User: The target is a bacterial MOSC domain-containing protein, possibly a single domain of it: MTSARLIGIARHDRPHGPIQTVDHVGVTCTEGVHGDYRGALKPGRNRRQVTVMRAEDWFAAVEEVGLPVEWQERRVNLLVQGLKEWPPEPGQVMRVGAALALRINGECDPCKRMDALVDGLQRALRPGWRGGIIATVIADGDIALGDDVSVHVEAMTGSKA

The starting design is a 92-residue minibinder: PPSRDERFARNYYAKMEVVKGMKRFAARLGVSEDSEDFKELKALFHEHFKNSNLSPSEYLALARALREGDEERIARLLGPYAGAFREFLARR

Predicted structure:
């Protein structure tokens, strides 16, 4: 496994609202990233509760389109540097810092609004899930920039409640 | 030699410093980020980013020149776009 780190945290309190970046935040099963409007949607069934992007993927997409744009304009919650390329194995769990655990549910598909930022950005974000992944919080945790990030296949033997 | 990922990261961060420097430079001139003058300045830098082969260290030097308001150094680092930059300044 390669060592990876949390290098960005972003949230916005309403659809299309202004983006806030922070150095630390609480993340819970009930609210997702605190202060983010999406985190409390669809209680118990939110497959897009937390979104995560690889910094390397953002850098590659921006290099292709030729105009640098801040990563949080992608409107994902977490930026991680040093992870292996997507996609992960199904059922993988991402751990951030001491306690936060996220179940990875699939691709965070880039929408056409990315082209409003820079022409061609939506297409540049599609290869290899460059636009990131969607996830659900399965263990609460406080996180901060610089926290270690890892992705694991975790056994779910006998755990159905 | 640096990996592709490292080169892209260096390019990204250096270019973002230029963007921050451009905003500071515009503010020093009293140019609002909502203005047509600012849109013109952004378009100039957008074309520079798309067409130049500056190294990350050269982008950082450009960013420094922008933060300092050193118009001659900015023009030199903009290369073929120096004329457009000087015309932008002259219209102000």
């Amino acid at each position: 496994m390669t060592s990876a780190r949390l290098i960005g945290i972003a949230r916005h309190d309403r659809p299309h609202g202004p983006i806030q970046t922070v150095d630390h935040v609480g993340v819970t099963c009930t609210e997702g990233v605190h202060g983010d409007y999406r985190g409390a949607l669809k209680p118990g069934r939110n497959r897009r509760q937390v979104t995560v992007m690889r910094a390397e993927d953002w850098f590659a997409a921006v290099e292709e389109v030729g105009l640098p744009v801040e990563w949080q304009e992608r409107r994902v919650n977490l930026l991680v540097q040093g992870l292996k390329e997507w996609p992960p194995e199904p059922g993988q769990v991402m751990r951030v810092g001491a306690a936060l655990a996220l179940r990875i549910n699939g691709e965070c598909d880039p929408c056409k609004r990315m082209d409003a930022l820079v022409d061609g950005l939506q297409r540049a974000l599609r290869p290899g899930w460059r636009g990131g992944i969607i996830a659900t919080v399965i263990a609460d945790g406080d996180i901060a920039l610089g926290d270690d990030v890892s992705v694991h296949v975790e056994a779910m033997t006998g755990s159905k409640a | 030699p640096p990996s592709r990922d490292e080169r892209f990261a260096r390019n990204y961060y250096a270019k973002m410093e230029v963007v921050k420097g451009m905003k500071r430079f515009a503010a020093r001139l009293g140019v609002s980020e909502d203005s047509e003058d600012f849109k013109e300045l952004k378009a100039l830098f957008h074309e520079h980013f798309k067409n130049s082969n500056l190294s990350p260290s050269e982008y950082l030097a450009l960013a420094r020149a922008l933060r300092e308001g050193d118009e001659e150094r900015i023009a030199r680092l903009l290369g073929p776009y120096a004329g457009a930059f000087r015309e932008f300044l002259a219209r102000r």

Where does it sit?

Reply: All structures and outcomes here are computed predictions, not measurements. The site spans a target helix bearing W58, F59, V62 and E63, and the following loop, G66 to E70. Binder helix 1 lays F8, A9, Y12 and Y13 against target F59, while H46, F49 and K50 on binder helix 2 meet the loop.

User: What happens to binding with Y12W?

Reply: Predicted binding falls sharply. Binder Y12 rests against target W58, F59 and V62, and hydrogen-bonds to W58 and the backbone of V69 and W71. The mutant has no reliable placement, perhaps because tryptophan is bulkier and lacks the hydroxyl.

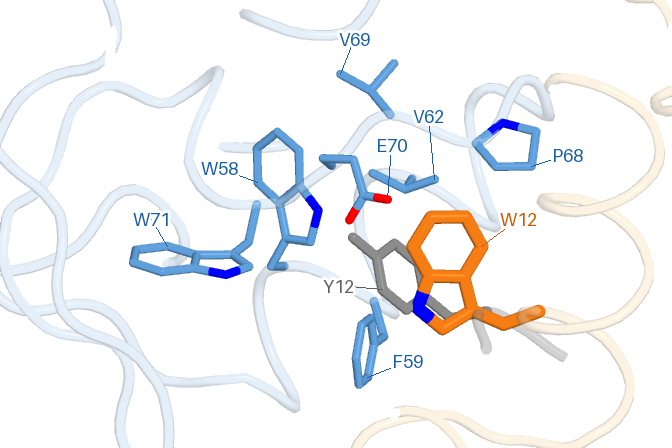
Y12W near target W58, F59 and V62, with the old side chain gray, the new one orange and target residues blue. Each close-up shows one of several predicted models, with close polar atoms joined by dashes; only those that persist from model to model count as bonds in the text.

User: Y12R/M16K/F49Y: keep or toss?

Reply: Toss; modelled binding is far worse. Binder M16 and F49 normally cover target P68 and its neighbours, but this mutant cannot be placed with confidence. Two new charges may suit this largely nonpolar patch poorly, though no edit is isolated.

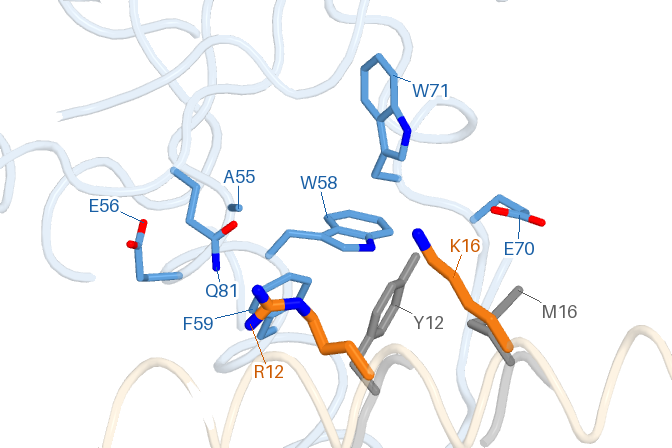
Y12R/M16K laid onto the earlier pose, near target W58, F59 and E70.

User: Verdict on F8R/K20Y/R24A?

Reply: Beneficial in the prediction, making this the best design so far. On binder helix 1, R8 gives up phenylalanine's contact with target F59 and forms a salt bridge with E63, which loses its bonds to binder N11 and K15. Y20 lies against target E70 and hydrogen-bonds to it, where lysine only grazes it. Position 24 makes no lasting contact either way. The new polar pairings plausibly help, but their shares cannot be separated.

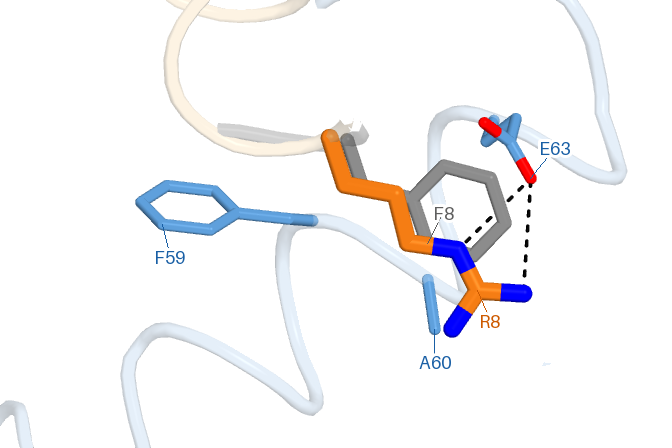
F8R beside target F59, A60 and E63.

User: How does Y13E/K15Q/H46R compare with the best design so far?

Reply: It is predicted to bind far worse. Before the edits, binder Y13, K15 and H46 touch target F59, P68 and L67 respectively; afterwards, no dependable pose emerges. Swapping an aromatic ring for a carboxylate beside F59 is one possible cause.

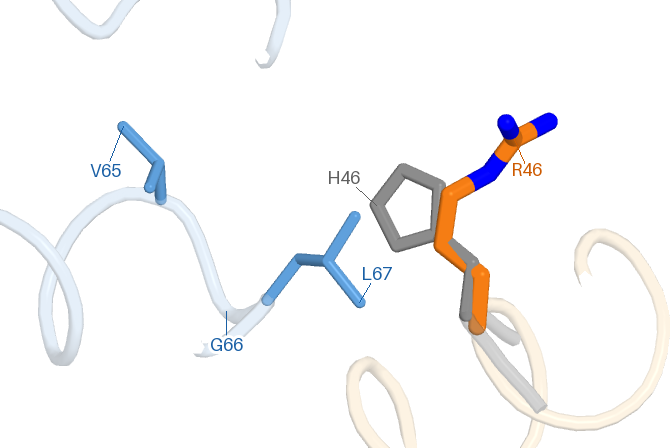
H46R laid onto the earlier pose, near target V65, G66 and L67.

User: What consequence does A9E have?

Reply: Essentially none for computed binding, so alanine stays. Glutamate keeps the contact with target F59 and adds a hydrogen bond to Q81, whose benefit may be cancelled by stripping water from the charge.

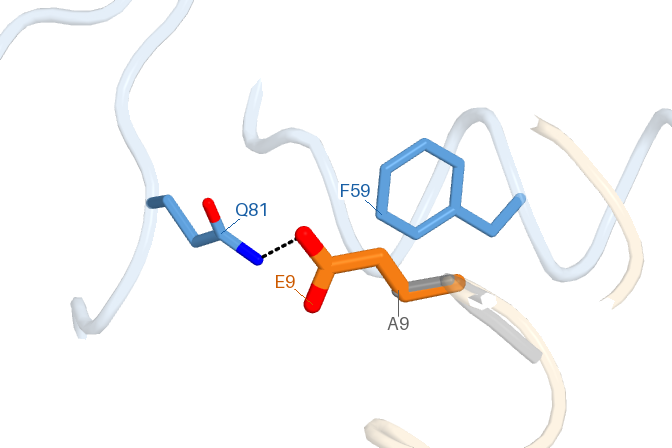
A9E beside target F59 and Q81.

User: How would you describe the impact of Y12I?

Reply: Strongly negative, by prediction. Isoleucine still touches target F59 and V62, but loses W58 and all of tyrosine's hydrogen bonds. Binder D5, R8 and K50 also lose contacts, suggesting that a short, branched side chain cannot hold the binder in the same position.

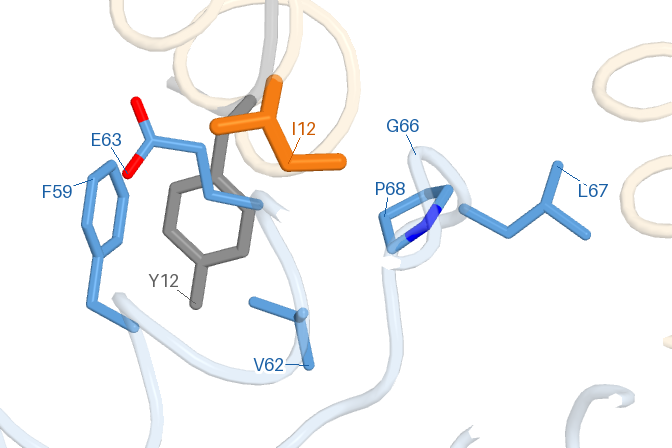
Y12I near target F59, V62 and P68, with the old binder laid onto the new pose.

User: What happens to binding with H46R alone?

Reply: Predicted binding increases, and this mutant becomes the best design so far. Histidine simply leans on target L67. Arginine touches both G66 and L67 and hydrogen-bonds to the backbone of V65 and D119, probably because its long side chain brings donors within reach of carbonyl oxygens. The earlier loss with Y13E/K15Q/H46R therefore seems to involve the other edits.

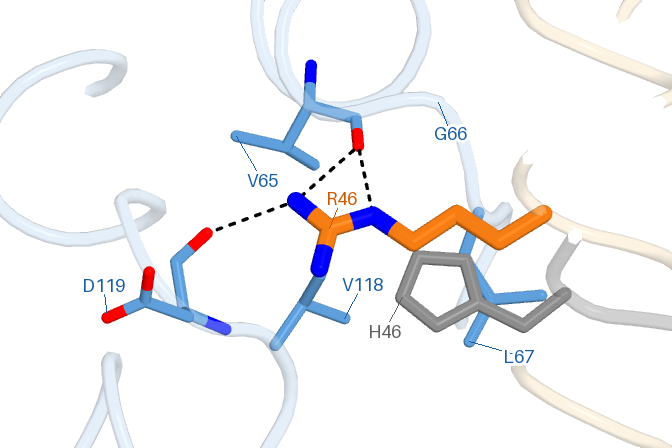
H46R among target V65, G66, L67 and D119.

User: F49Y: keep or toss?

Reply: Toss; expected binding worsens. The ring still meets target L67 and P68 but leaves G66, and neighbouring binder R46 loses its hold on target V65 and G66. The added hydroxyl gains no hydrogen bond to the target and may disturb the fit against the loop.

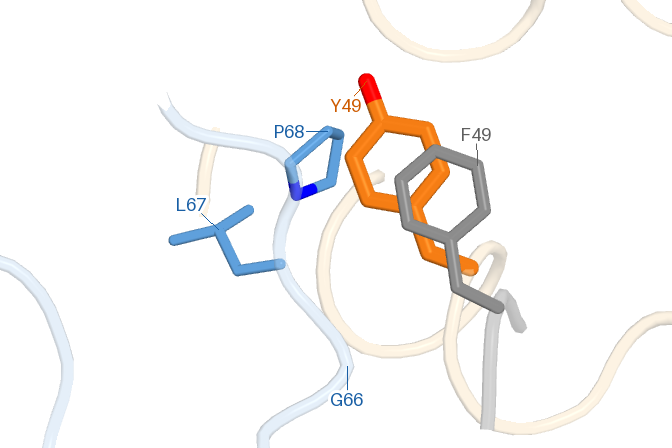
F49Y beside target G66, L67 and P68.

User: Verdict on R8Y/A9S/Y13R?

Reply: Very detrimental to modelled binding. Binder position 8 loses its salt bridge to target E63, although K15 picks one up. S9 still touches target F59, but Y8 only brushes it and R13 has no stable contact. Uncovering F59 and losing the R8 pairing may both contribute.

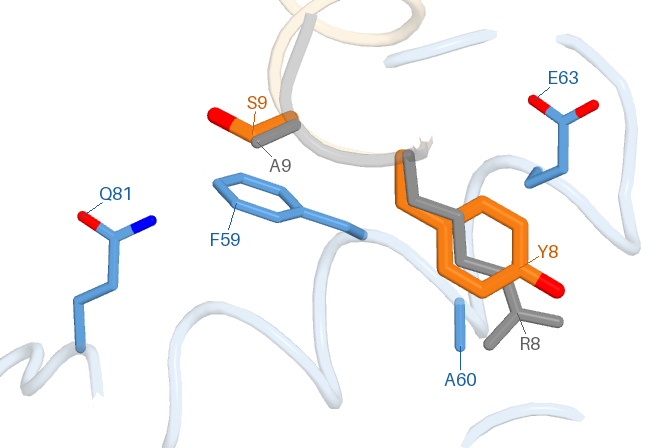
R8Y/A9S near target F59, A60, E63 and Q81.

User: How does A9E/H48F/E58Q compare with the best design so far?

Reply: It is expected to bind comparably and is not carried forward. Binder E9 again hydrogen-bonds to target Q81. Binder positions 48 and 58, on helices 2 and 3, have no persistent target contact before or after.

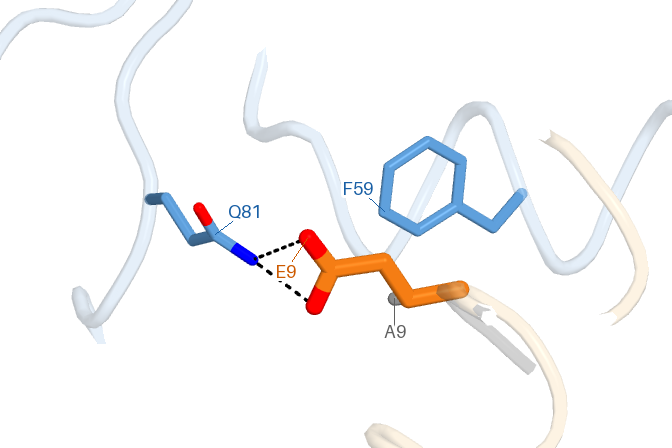
A9E with target F59 and Q81.

User: What consequence does I74V have?

Reply: Predicted binding is about unchanged, so isoleucine stays. The edit trims one carbon from binder helix 4, where neither side chain steadily engages the target.

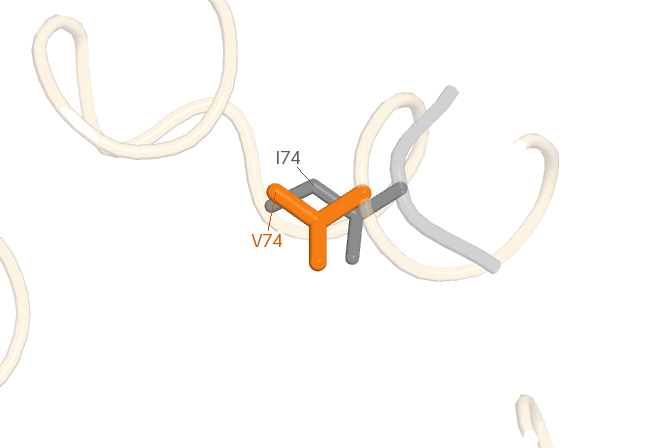
I74V, with no target residue close enough to draw.

User: How would you describe the impact of Y12L/R46L/F49H?

Reply: Severely negative, according to the prediction, with no trustworthy pose. Leucine side chains cannot supply the hydrogen bonds of binder Y12 and R46, and histidine offers target L67 and P68 a smaller, more polar ring. Any of these could matter.

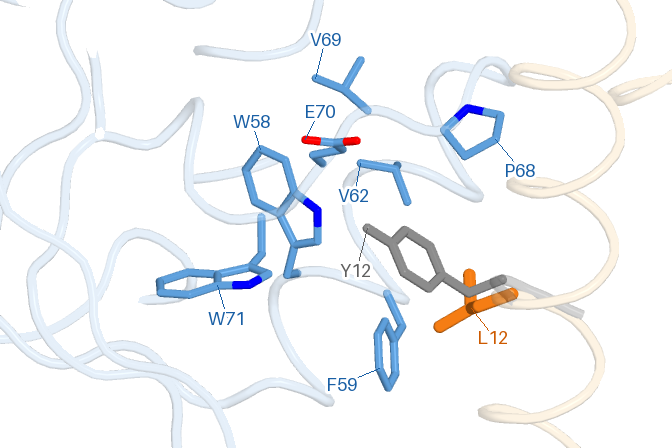
Y12L laid onto the earlier pose, near target W58, F59 and V69.

User: What happens to binding with D5R/Y12Q/R46M?

Reply: Computed binding drops steeply, and the placement becomes uncertain. Binder D5 sits near the like-charged target E56, so arginine might ease repulsion. Any such gain is presumably outweighed by losing the binder's Y12 ring and R46 hydrogen bonds.

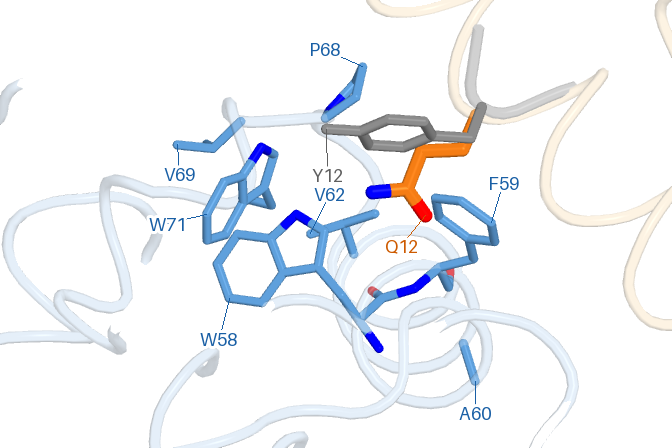
Y12Q laid onto the earlier pose, near target W58, F59 and V62.

User: D5Y/Y12W/R46F: keep or toss?

Reply: Toss; predicted binding is much weaker, with no convincing arrangement on the target. Y12W is already damaging alone in the starting design, and phenylalanine cannot replace arginine's bonds to target V65 and D119. The effect of D5Y beside target E56 remains unclear.

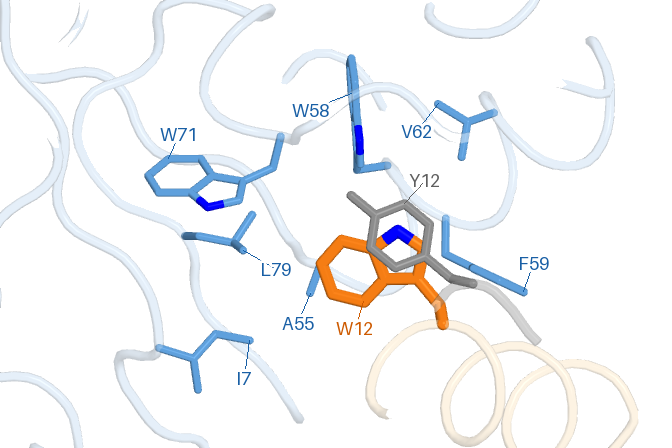
Y12W near target W58, F59, V62 and W71.

User: Verdict on Y12W/Y20K/K42Y?

Reply: Highly detrimental, as modelled. Binder W12 touches target W58, F59 and V62 and bonds to the V69 backbone, but lacks the hydrogen bond to W58. K20 loses tyrosine's bond to target E70, while binder position 42 only skims the loop either way. Binder R46 also lets go of target V65, and binder R8 nears the like-charged target R130, so several costs probably add up.

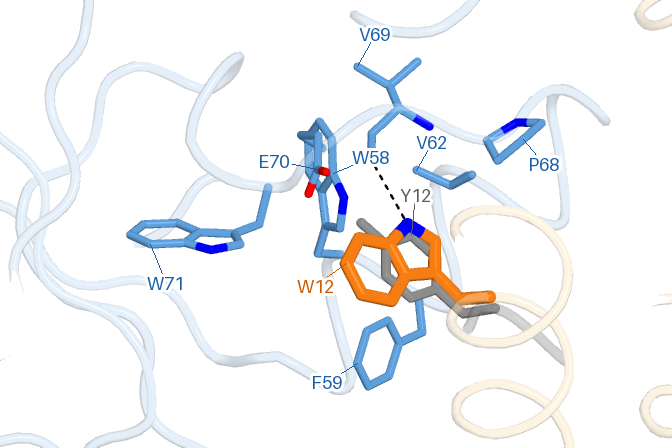
Y12W among target W58, F59, V69 and E70.

User: Which design is best overall?

Reply: The one carrying F8R/K20Y/R24A/H46R, which has a confidently modelled interface and is predicted to bind far better than the start: PPSRDERRARNYYAKMEVVYGMKAFAARLGVSEDSEDFKELKALFREHFKNSNLSPSEYLALARALREGDEERIARLLGPYAGAFREFLARR

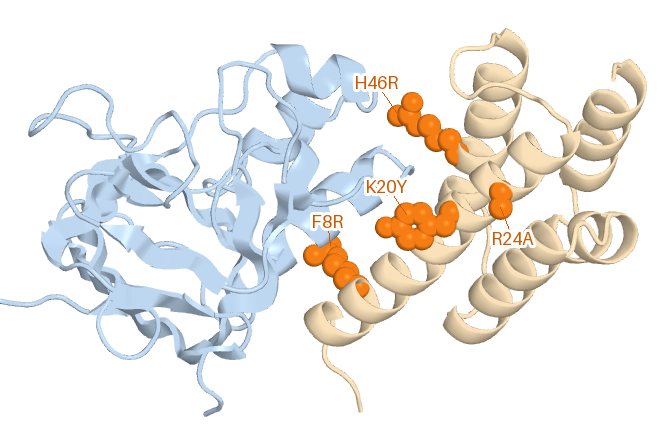
The final complex, with the target pale blue, the binder pale orange and side chains that differ from the start as orange spheres.

User: What does this target want from a binder?

Reply: The predictions favor tyrosine at binder position 12, combining ring packing with hydrogen bonds to target W58 and the V69 backbone. Along the target loop, they favor arginine at binder position 46 for backbone bonds and phenylalanine at 49 for nonpolar packing. Binder R8 and Y20 pair with target E63 and E70, though their support comes from combined edits. Binder Y13 covers target F59, and M16 and V19 cover target P68, but none is tested alone.

The predictions argue against replacing binder Y12, even with tryptophan, or adding a hydroxyl to F49. More tentatively, they discourage charges at binder positions 13 and 16. An extra hydrogen bond from position 9 brings no predicted gain.